Client: A lysine on one of the target's helices sits between an aspartate from my antibody's VL and a tyrosine from its VH. The target is subunit IIA of a PTS lactose/cellobiose transporter from Eubacteriales.

Target: MDIEIIVMKLVVGGGSARSSAIEALRYAKDDNFKRADVLMEEAEKVIMEAHELQTEMIQNELKGQKAEVGLLMVHAQDHLMNAMTVMDLCKEMIEILRKPKERK

Starting Fv: VH: EVQLVESGGGLVQPGGSLRLSCAASEFTFSNRMISWVRQAPGKGLEWVSVIGHSRYIYYADSVKGRFTISRDNSKNTLYLQMNSLRAEDTGVYYCARLYTFDDNYWGQGTLVTVSS VL: DIQMTQSPSSLSASVGDRVTITCQASQDIGDFLNWYQQKPGKAPKLLIFDATNLYTGVPSRFSASGSGTDFTFTISSLQPEDIATYYCHQDNYYPDTFGQGTRLEIK

Predicted structure:
Amino acid sequence: MDIEIIVMKLVVGGGSARSSAIEALRYAKDDNFKRADVLMEEAEKVIMEAHELQTEMIQNELKGQKAEVGLLMVHAQDHLMNAMTVMDLCKEMIEILRKPKERK
Amino acid sequence: EVQLVESGGGLVQPGGSLRLSCAASEFTFSNRMISWVRQAPGKGLEWVSVIGHSRYIYYADSVKGRFTISRDNSKNTLYLQMNSLRAEDTGVYYCARLYTFDDNYWGQGTLVTVSS
Amino acid sequence: DIQMTQSPSSLSASVGDRVTITCQASQDIGDFLNWYQQKPGKAPKLLIFDATNLYTGVPSRFSASGSGTDFTFTISSLQPEDIATYYCHQDNYYPDTFGQGTRLEIK
């Protein structure tokens, strides 16, 4: 429960998830949905791990064990939230690309 | 000590159904793509299906429409519902983590025999 | 679907021999090619992933090279415990496909 370790994990996790999601979208643009799916699953794994850390901090605050909130923690939260937003957009964009171009 | 254990194989007549299970121990199942791979007696490996965290499900053409892959993350278990079975579905069915190269694991397999 | 063609289908060699198996993809799969070893009655074991990388715990006598469509797997000095069937596996495109296998025997 070292706050500096938590900050690092949120920043690294957010950056890794964001990078994987963008790479997944690039594969989807080239019609490679297998690699896109693998990379999105990897991004989701990393985000779930980071989100569990955030959830644990919230649970501890509810029990009266508040973490100090400094600029590093705010920065880490920004990375996590940015990554989640990018992932959500990449998911939707991949699904748009996955639909066959209509030939009806 | 990660283990994948398949069960539910057996002898069934053509047109019948079986439900295979794959139980996982000592790892987080919910974050992984998990596959079914089968092997007919004396033959090579054939990829059957994969399921990801939520909606990443794909099937080999040979089983599409007849097989349904699913997972129950609360029980750490993967399923393969096999309907309208044919003789060519005979083989050993493995569940496997194929796309995680620091913890690639296969179960020991369960035999499915489709015969009159 | 990507067809994976292994050569040879079977191979007999002596302990200490260098063994080479090839795998050809019907289209460019980058380096998304893996090598598995399967002993009778057992599940396959991963040896090589992403064309060239040795999986954890795999002896250094195993190696591989290649990219695109042509891939090579090598055992530098064959050991008695290497009796098995070897498969290449592409995981770049759905559906995953395996080569037909190479059965390796010791003379």

Consultant: That is Lys34. Every complex here is a model, and every binding outcome a prediction drawn from it. Numbering runs sequentially along each chain; residues without VH or VL are the target's. The template is the best design so far.

Client: Is lysine in place of VH Arg55, with phenylalanine in place of VL Tyr94, likely to hurt? The arginine has no steady contact; the tyrosine lies against Phe33, Lys34 and Asp37, hydrogen-bonding to the last.

Consultant: Yes, it likely hurts. The lysine finds no partner, and the phenylalanine keeps only Lys34. The missing hydroxyl probably matters.

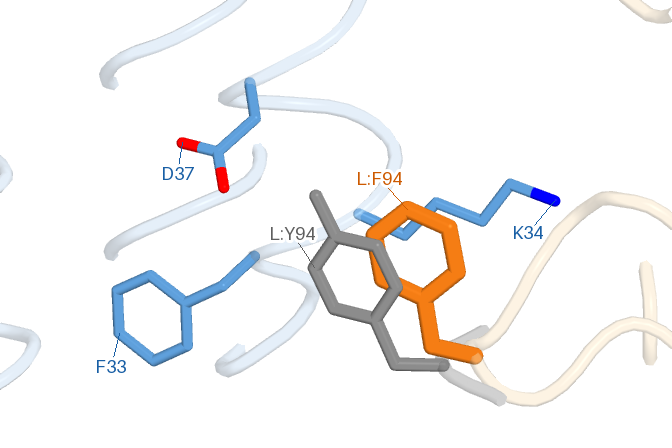
Phenylalanine in place of VL Tyr94 near Phe33, Lys34 and Asp37, with the old side chain gray, the new orange and target residues blue. Dashes in these pictures mark polar contacts in a single prediction; the text goes by what most predictions agree on, which may be fewer bonds.

Client: Any penalty from glycine in place of VL Asn92 and proline in place of VL Tyr94? The asparagine hydrogen-bonds to Asn32 and touches Arg35.

Consultant: Yes, a large predicted penalty, with no reliable placement of the antibody. Both polar side chains go, and the loop may change shape.

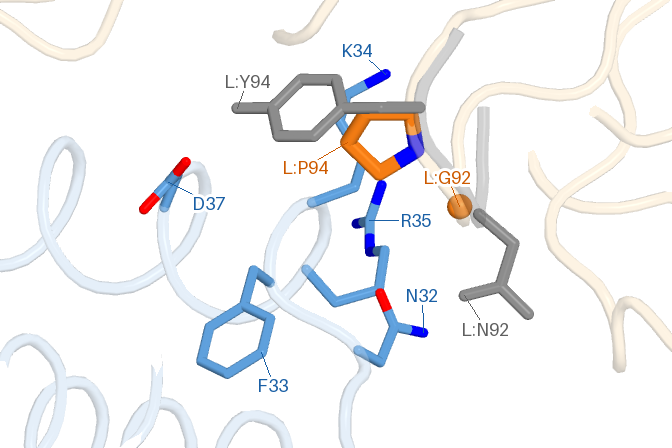
Glycine in place of VL Asn92 and proline in place of VL Tyr94, overlaid on the template near Asn32, Lys34 and Asp37.

Client: Assess whether phenylalanine in place of VH Tyr99 and arginine in place of VL Tyr93 damage binding. The first tyrosine hydrogen-bonds to Lys34; the second rests against Asn32.

Consultant: They don't; predicted binding improves, and this variant becomes the template. The phenylalanine has no steady contact, but the arginine keeps Asn32, forms a salt bridge with Asp30 and hydrogen-bonds to Asp31's backbone. Positive charge plausibly suits that acidic corner, though neither substitution is isolated.

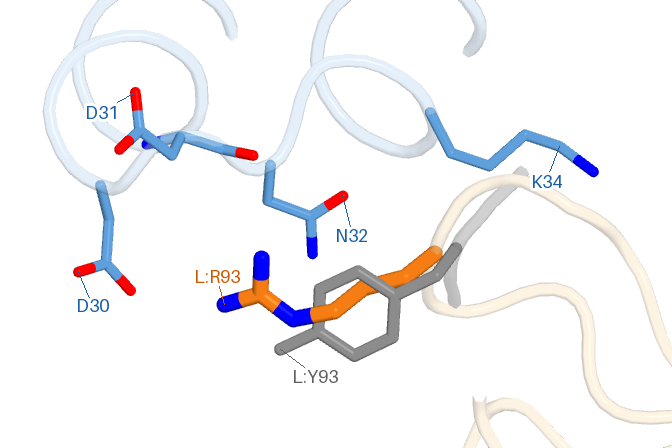
Arginine in place of VL Tyr93 near Asp30, Asp31 and Asn32.

Client: Would tyrosine in place of VH His53 and tryptophan in place of VL Tyr94 hurt? The histidine hydrogen-bonds to Glu44 and touches Lys91.

Consultant: Yes, they likely do. The new tyrosine contacts Glu41 and Met48 instead, the tryptophan keeps its Asp37 bond but loses Phe33, and VH Arg97 loses a salt bridge to Glu41. The larger rings may fit poorly.

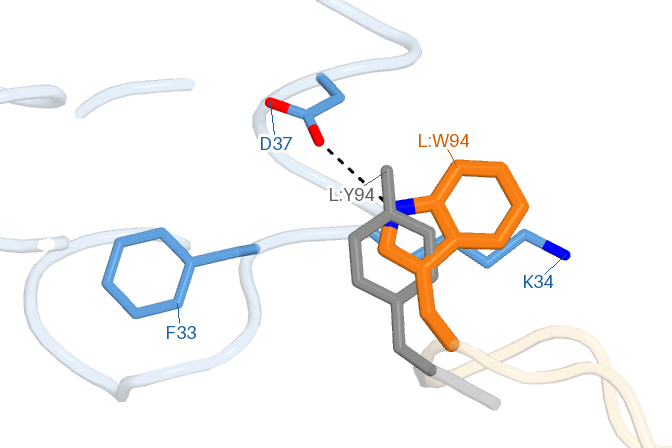
Tryptophan in place of VL Tyr94 near Phe33, Lys34 and Asp37.

Client: Any penalty from glutamate in place of VH Arg55 and valine in place of VL Asn92? In this template the arginine pairs with Glu92 and touches Glu95; the asparagine still bonds to Asn32.

Consultant: Yes, a heavy one in the prediction, and the antibody shifts. The glutamate has no partner, and the valine touches Asn32 without bonding. Charge repulsion and lost hydrogen bonds could both contribute.

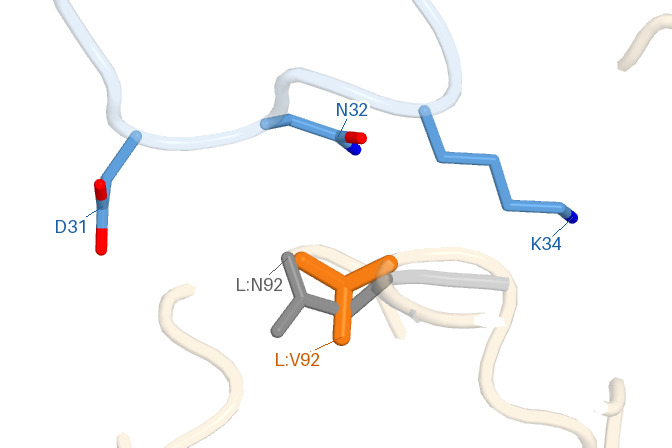
Valine in place of VL Asn92 near Asp31, Asn32 and Lys34, with the old binder overlaid on the new pose.

Client: Assess tyrosine in place of VH Arg32, which grazes Glu41, and glycine in place of VH Tyr58, which hydrogen-bonds to Arg98.

Consultant: Predicted binding suffers badly, and no dependable pose emerges. Glycine cannot replace the tyrosine's bond, but either substitution could be responsible.

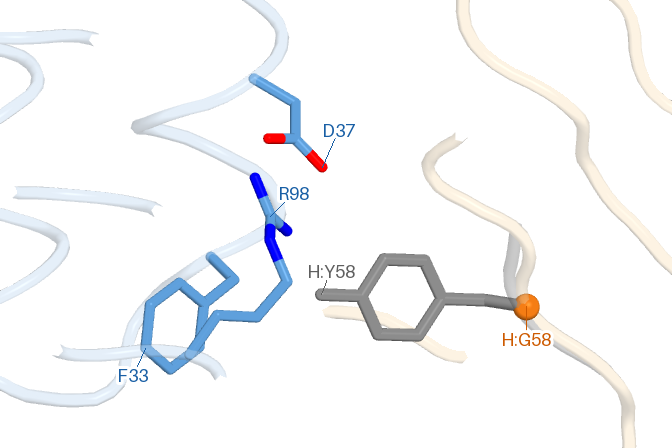
Glycine in place of VH Tyr58, overlaid on the template near Phe33, Asp37 and Arg98.

Client: Are threonine in place of VH Gly52 and histidine in place of VH Tyr56 likely to hurt? The glycine has no steady contact; the tyrosine lies against Asp37 and Arg98.

Consultant: No, they should actually help, and both enter the template. The threonine nestles against Asp37, while the histidine hydrogen-bonds to Glu95 and Arg98. A ring that both donates and accepts hydrogen bonds seems suited to that pair, though the threonine may share the credit.

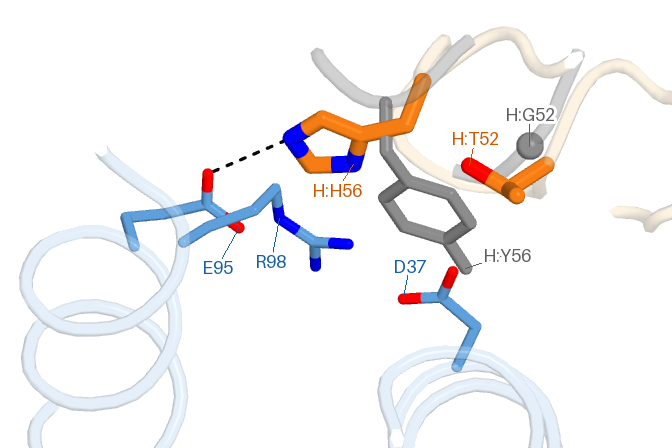
Threonine in place of VH Gly52 and histidine in place of VH Tyr56 near Asp37, Glu95 and Arg98.

Client: Any penalty from glycine in place of VH Asn31, which brushes Glu41, and arginine in place of VH Thr100, which has no steady contact?

Consultant: None predicted, and no bonus either, so the template stays. The glycine still brushes Glu41, and the arginine pairs with Glu42. VH Arg32 comes near Lys45, perhaps offsetting that gain.

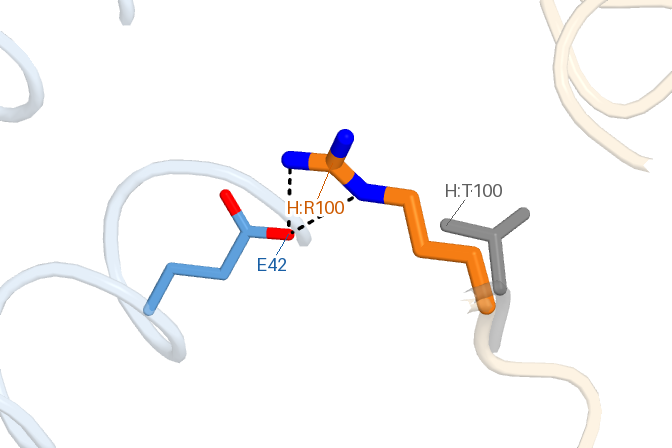
Arginine in place of VH Thr100 near Glu42.

Client: Assess that same arginine with aspartate in place of VH Ser54, another residue without a steady partner.

Consultant: Predicted binding is stable, and the template stands. The Glu42 bridge returns, but the aspartate sits near the like charges of Glu44 and Glu95. The effects may cancel, or the bridge may be worth little.

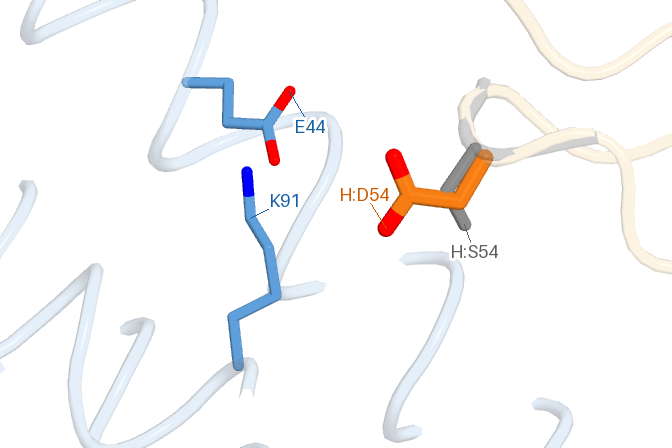
Aspartate in place of VH Ser54 near Glu44 and Lys91.

Client: Would leucine in place of VH Phe29 and glycine in place of VH Phe101 hurt? Neither ring steadily touches the target.

Consultant: No, the interaction probably stays the same, as does the template. Neither replacement makes contact, which presumably explains it.

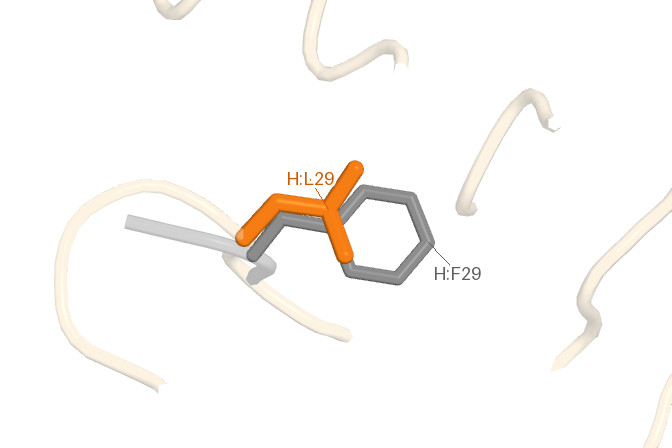
Leucine in place of VH Phe29, with no target residue close enough to draw.

Client: Any penalty from tyrosine in place of VH Phe99, now against Val38 and Glu41, and phenylalanine in place of VL Asp96, which pairs with Lys34?

Consultant: Yes, a severe predicted penalty, with no trustworthy pose. The starting design accommodates that tyrosine, so I suspect the loss of Lys34's charged partner.

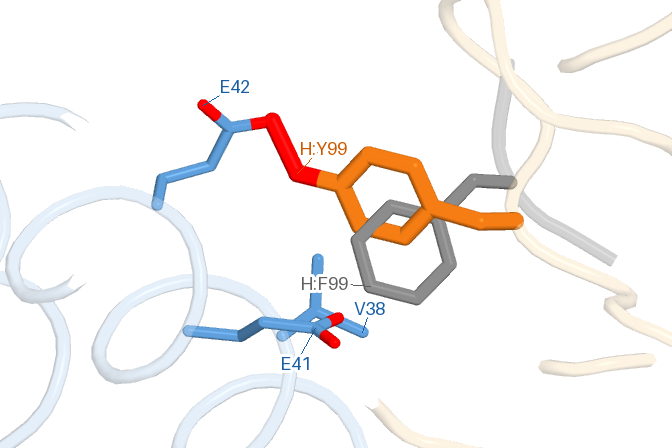
Tyrosine in place of VH Phe99 near Val38, Glu41 and Glu42.

Client: Assess tyrosines in place of VH Arg32 and VH Met33. The arginine leans on Glu41; the methionine covers Asp37 and Val38, its backbone bonding to Glu41.

Consultant: Predicted binding suffers greatly. VH Tyr32 only skims the target. VH Tyr33 keeps the Glu41 bond and adds one to Asp37's backbone, but loses Val38. The contacts don't fully explain so large a drop; flexible methionine may fit better.

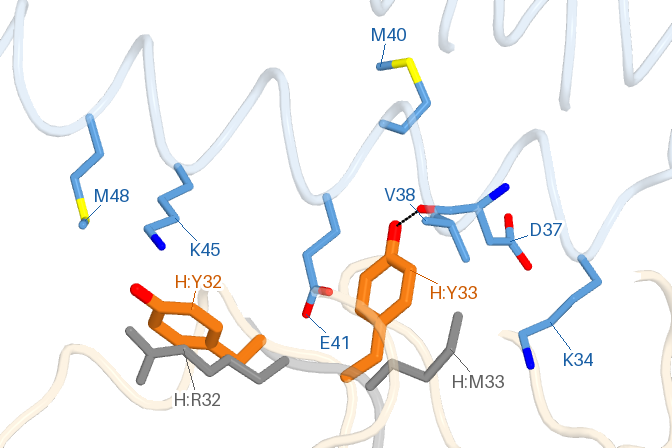
Tyrosines in place of VH Arg32 and VH Met33 near Asp37, Val38, Glu41 and Lys45.

Client: Is lysine in place of VH Arg97, Glu41's salt-bridge partner, likely to hurt alongside tyrosine in place of VH Phe99?

Consultant: No, the interaction probably holds level, and the template remains. The lysine only grazes Glu41 and the tyrosine has no steady contact, but VH Thr100 and VH Phe101 reach Val38 and Glu42, perhaps compensating. This strengthens my suspicion that VL Asp96 matters.

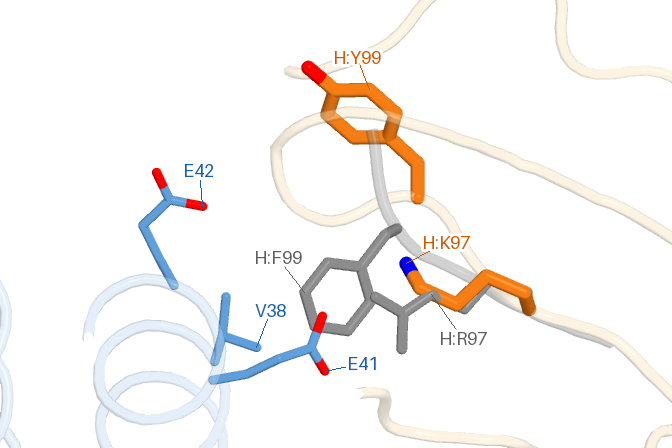
Lysine in place of VH Arg97 and tyrosine in place of VH Phe99 near Val38, Glu41 and Glu42.

Client: Any penalty from threonine in place of VL Asp91, which holds Arg35 by a salt bridge and backbone hydrogen bond, and leucine in place of VL Tyr94?

Consultant: Yes, a large predicted one; the model finds no convincing pose. Threonine lacks the charge for Arg35 and leucine cannot hydrogen-bond to Asp37, so both may contribute.

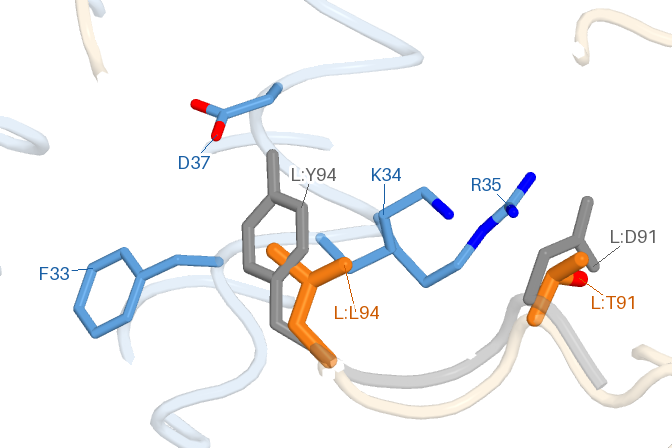
Threonine in place of VL Asp91 and leucine in place of VL Tyr94, overlaid on the template near Phe33, Arg35 and Asp37.

Client: Assess glycine in place of VH Arg97 and serine in place of VL Arg93. The first arginine pairs with Glu41; the second touches Asn32 and bonds to Asp31's backbone.

Consultant: Predicted binding suffers. The glycine has no steady contact, and the serine merely brushes Lys34. Removing two positive charges facing an acidic surface is the likely cost.

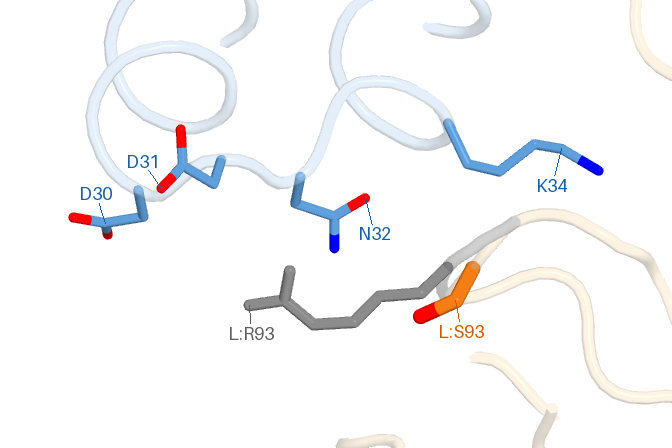
Serine in place of VL Arg93 near Asp30, Asp31, Asn32 and Lys34.

Client: Which design comes out ahead?

Consultant: The template carrying VH Thr52, VH His56, VH Phe99 and VL Arg93. Its modelled interface is confident, and its predicted binding beats the start's.

Final Fv: VH: EVQLVESGGGLVQPGGSLRLSCAASEFTFSNRMISWVRQAPGKGLEWVSVITHSRHIYYADSVKGRFTISRDNSKNTLYLQMNSLRAEDTGVYYCARLFTFDDNYWGQGTLVTVSS VL: DIQMTQSPSSLSASVGDRVTITCQASQDIGDFLNWYQQKPGKAPKLLIFDATNLYTGVPSRFSASGSGTDFTFTISSLQPEDIATYYCHQDNRYPDTFGQGTRLEIK

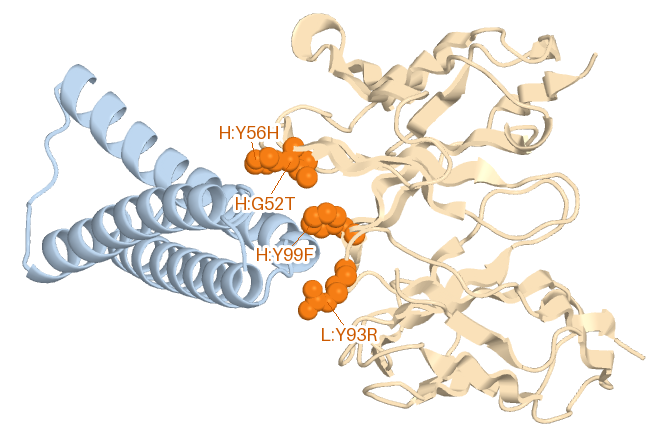
The final complex, target pale blue and binder pale orange, with side chains that differ from the start as orange spheres.

Client: What does this target want from a binder?

Consultant: The predictions favor aspartates at VL 91 and 96 for Arg35 and Lys34, asparagine at VL 92 for Asn32, tyrosine at VL 94 for Phe33 and Asp37, and arginine at VL 93 beside Asp30 and Asp31. In VH, they favor methionine at 33 over Val38, threonine at 52 against Asp37, histidine at 56 and tyrosine at 58 around Arg98, and a positive side chain at 97 near Glu41. Substitutions come in pairs, so individual roles remain inferences. The predictions argue against stripping VL's third loop of polar side chains, putting tyrosines at VH 32, 33 or 53, and reversing the charge at VH 55.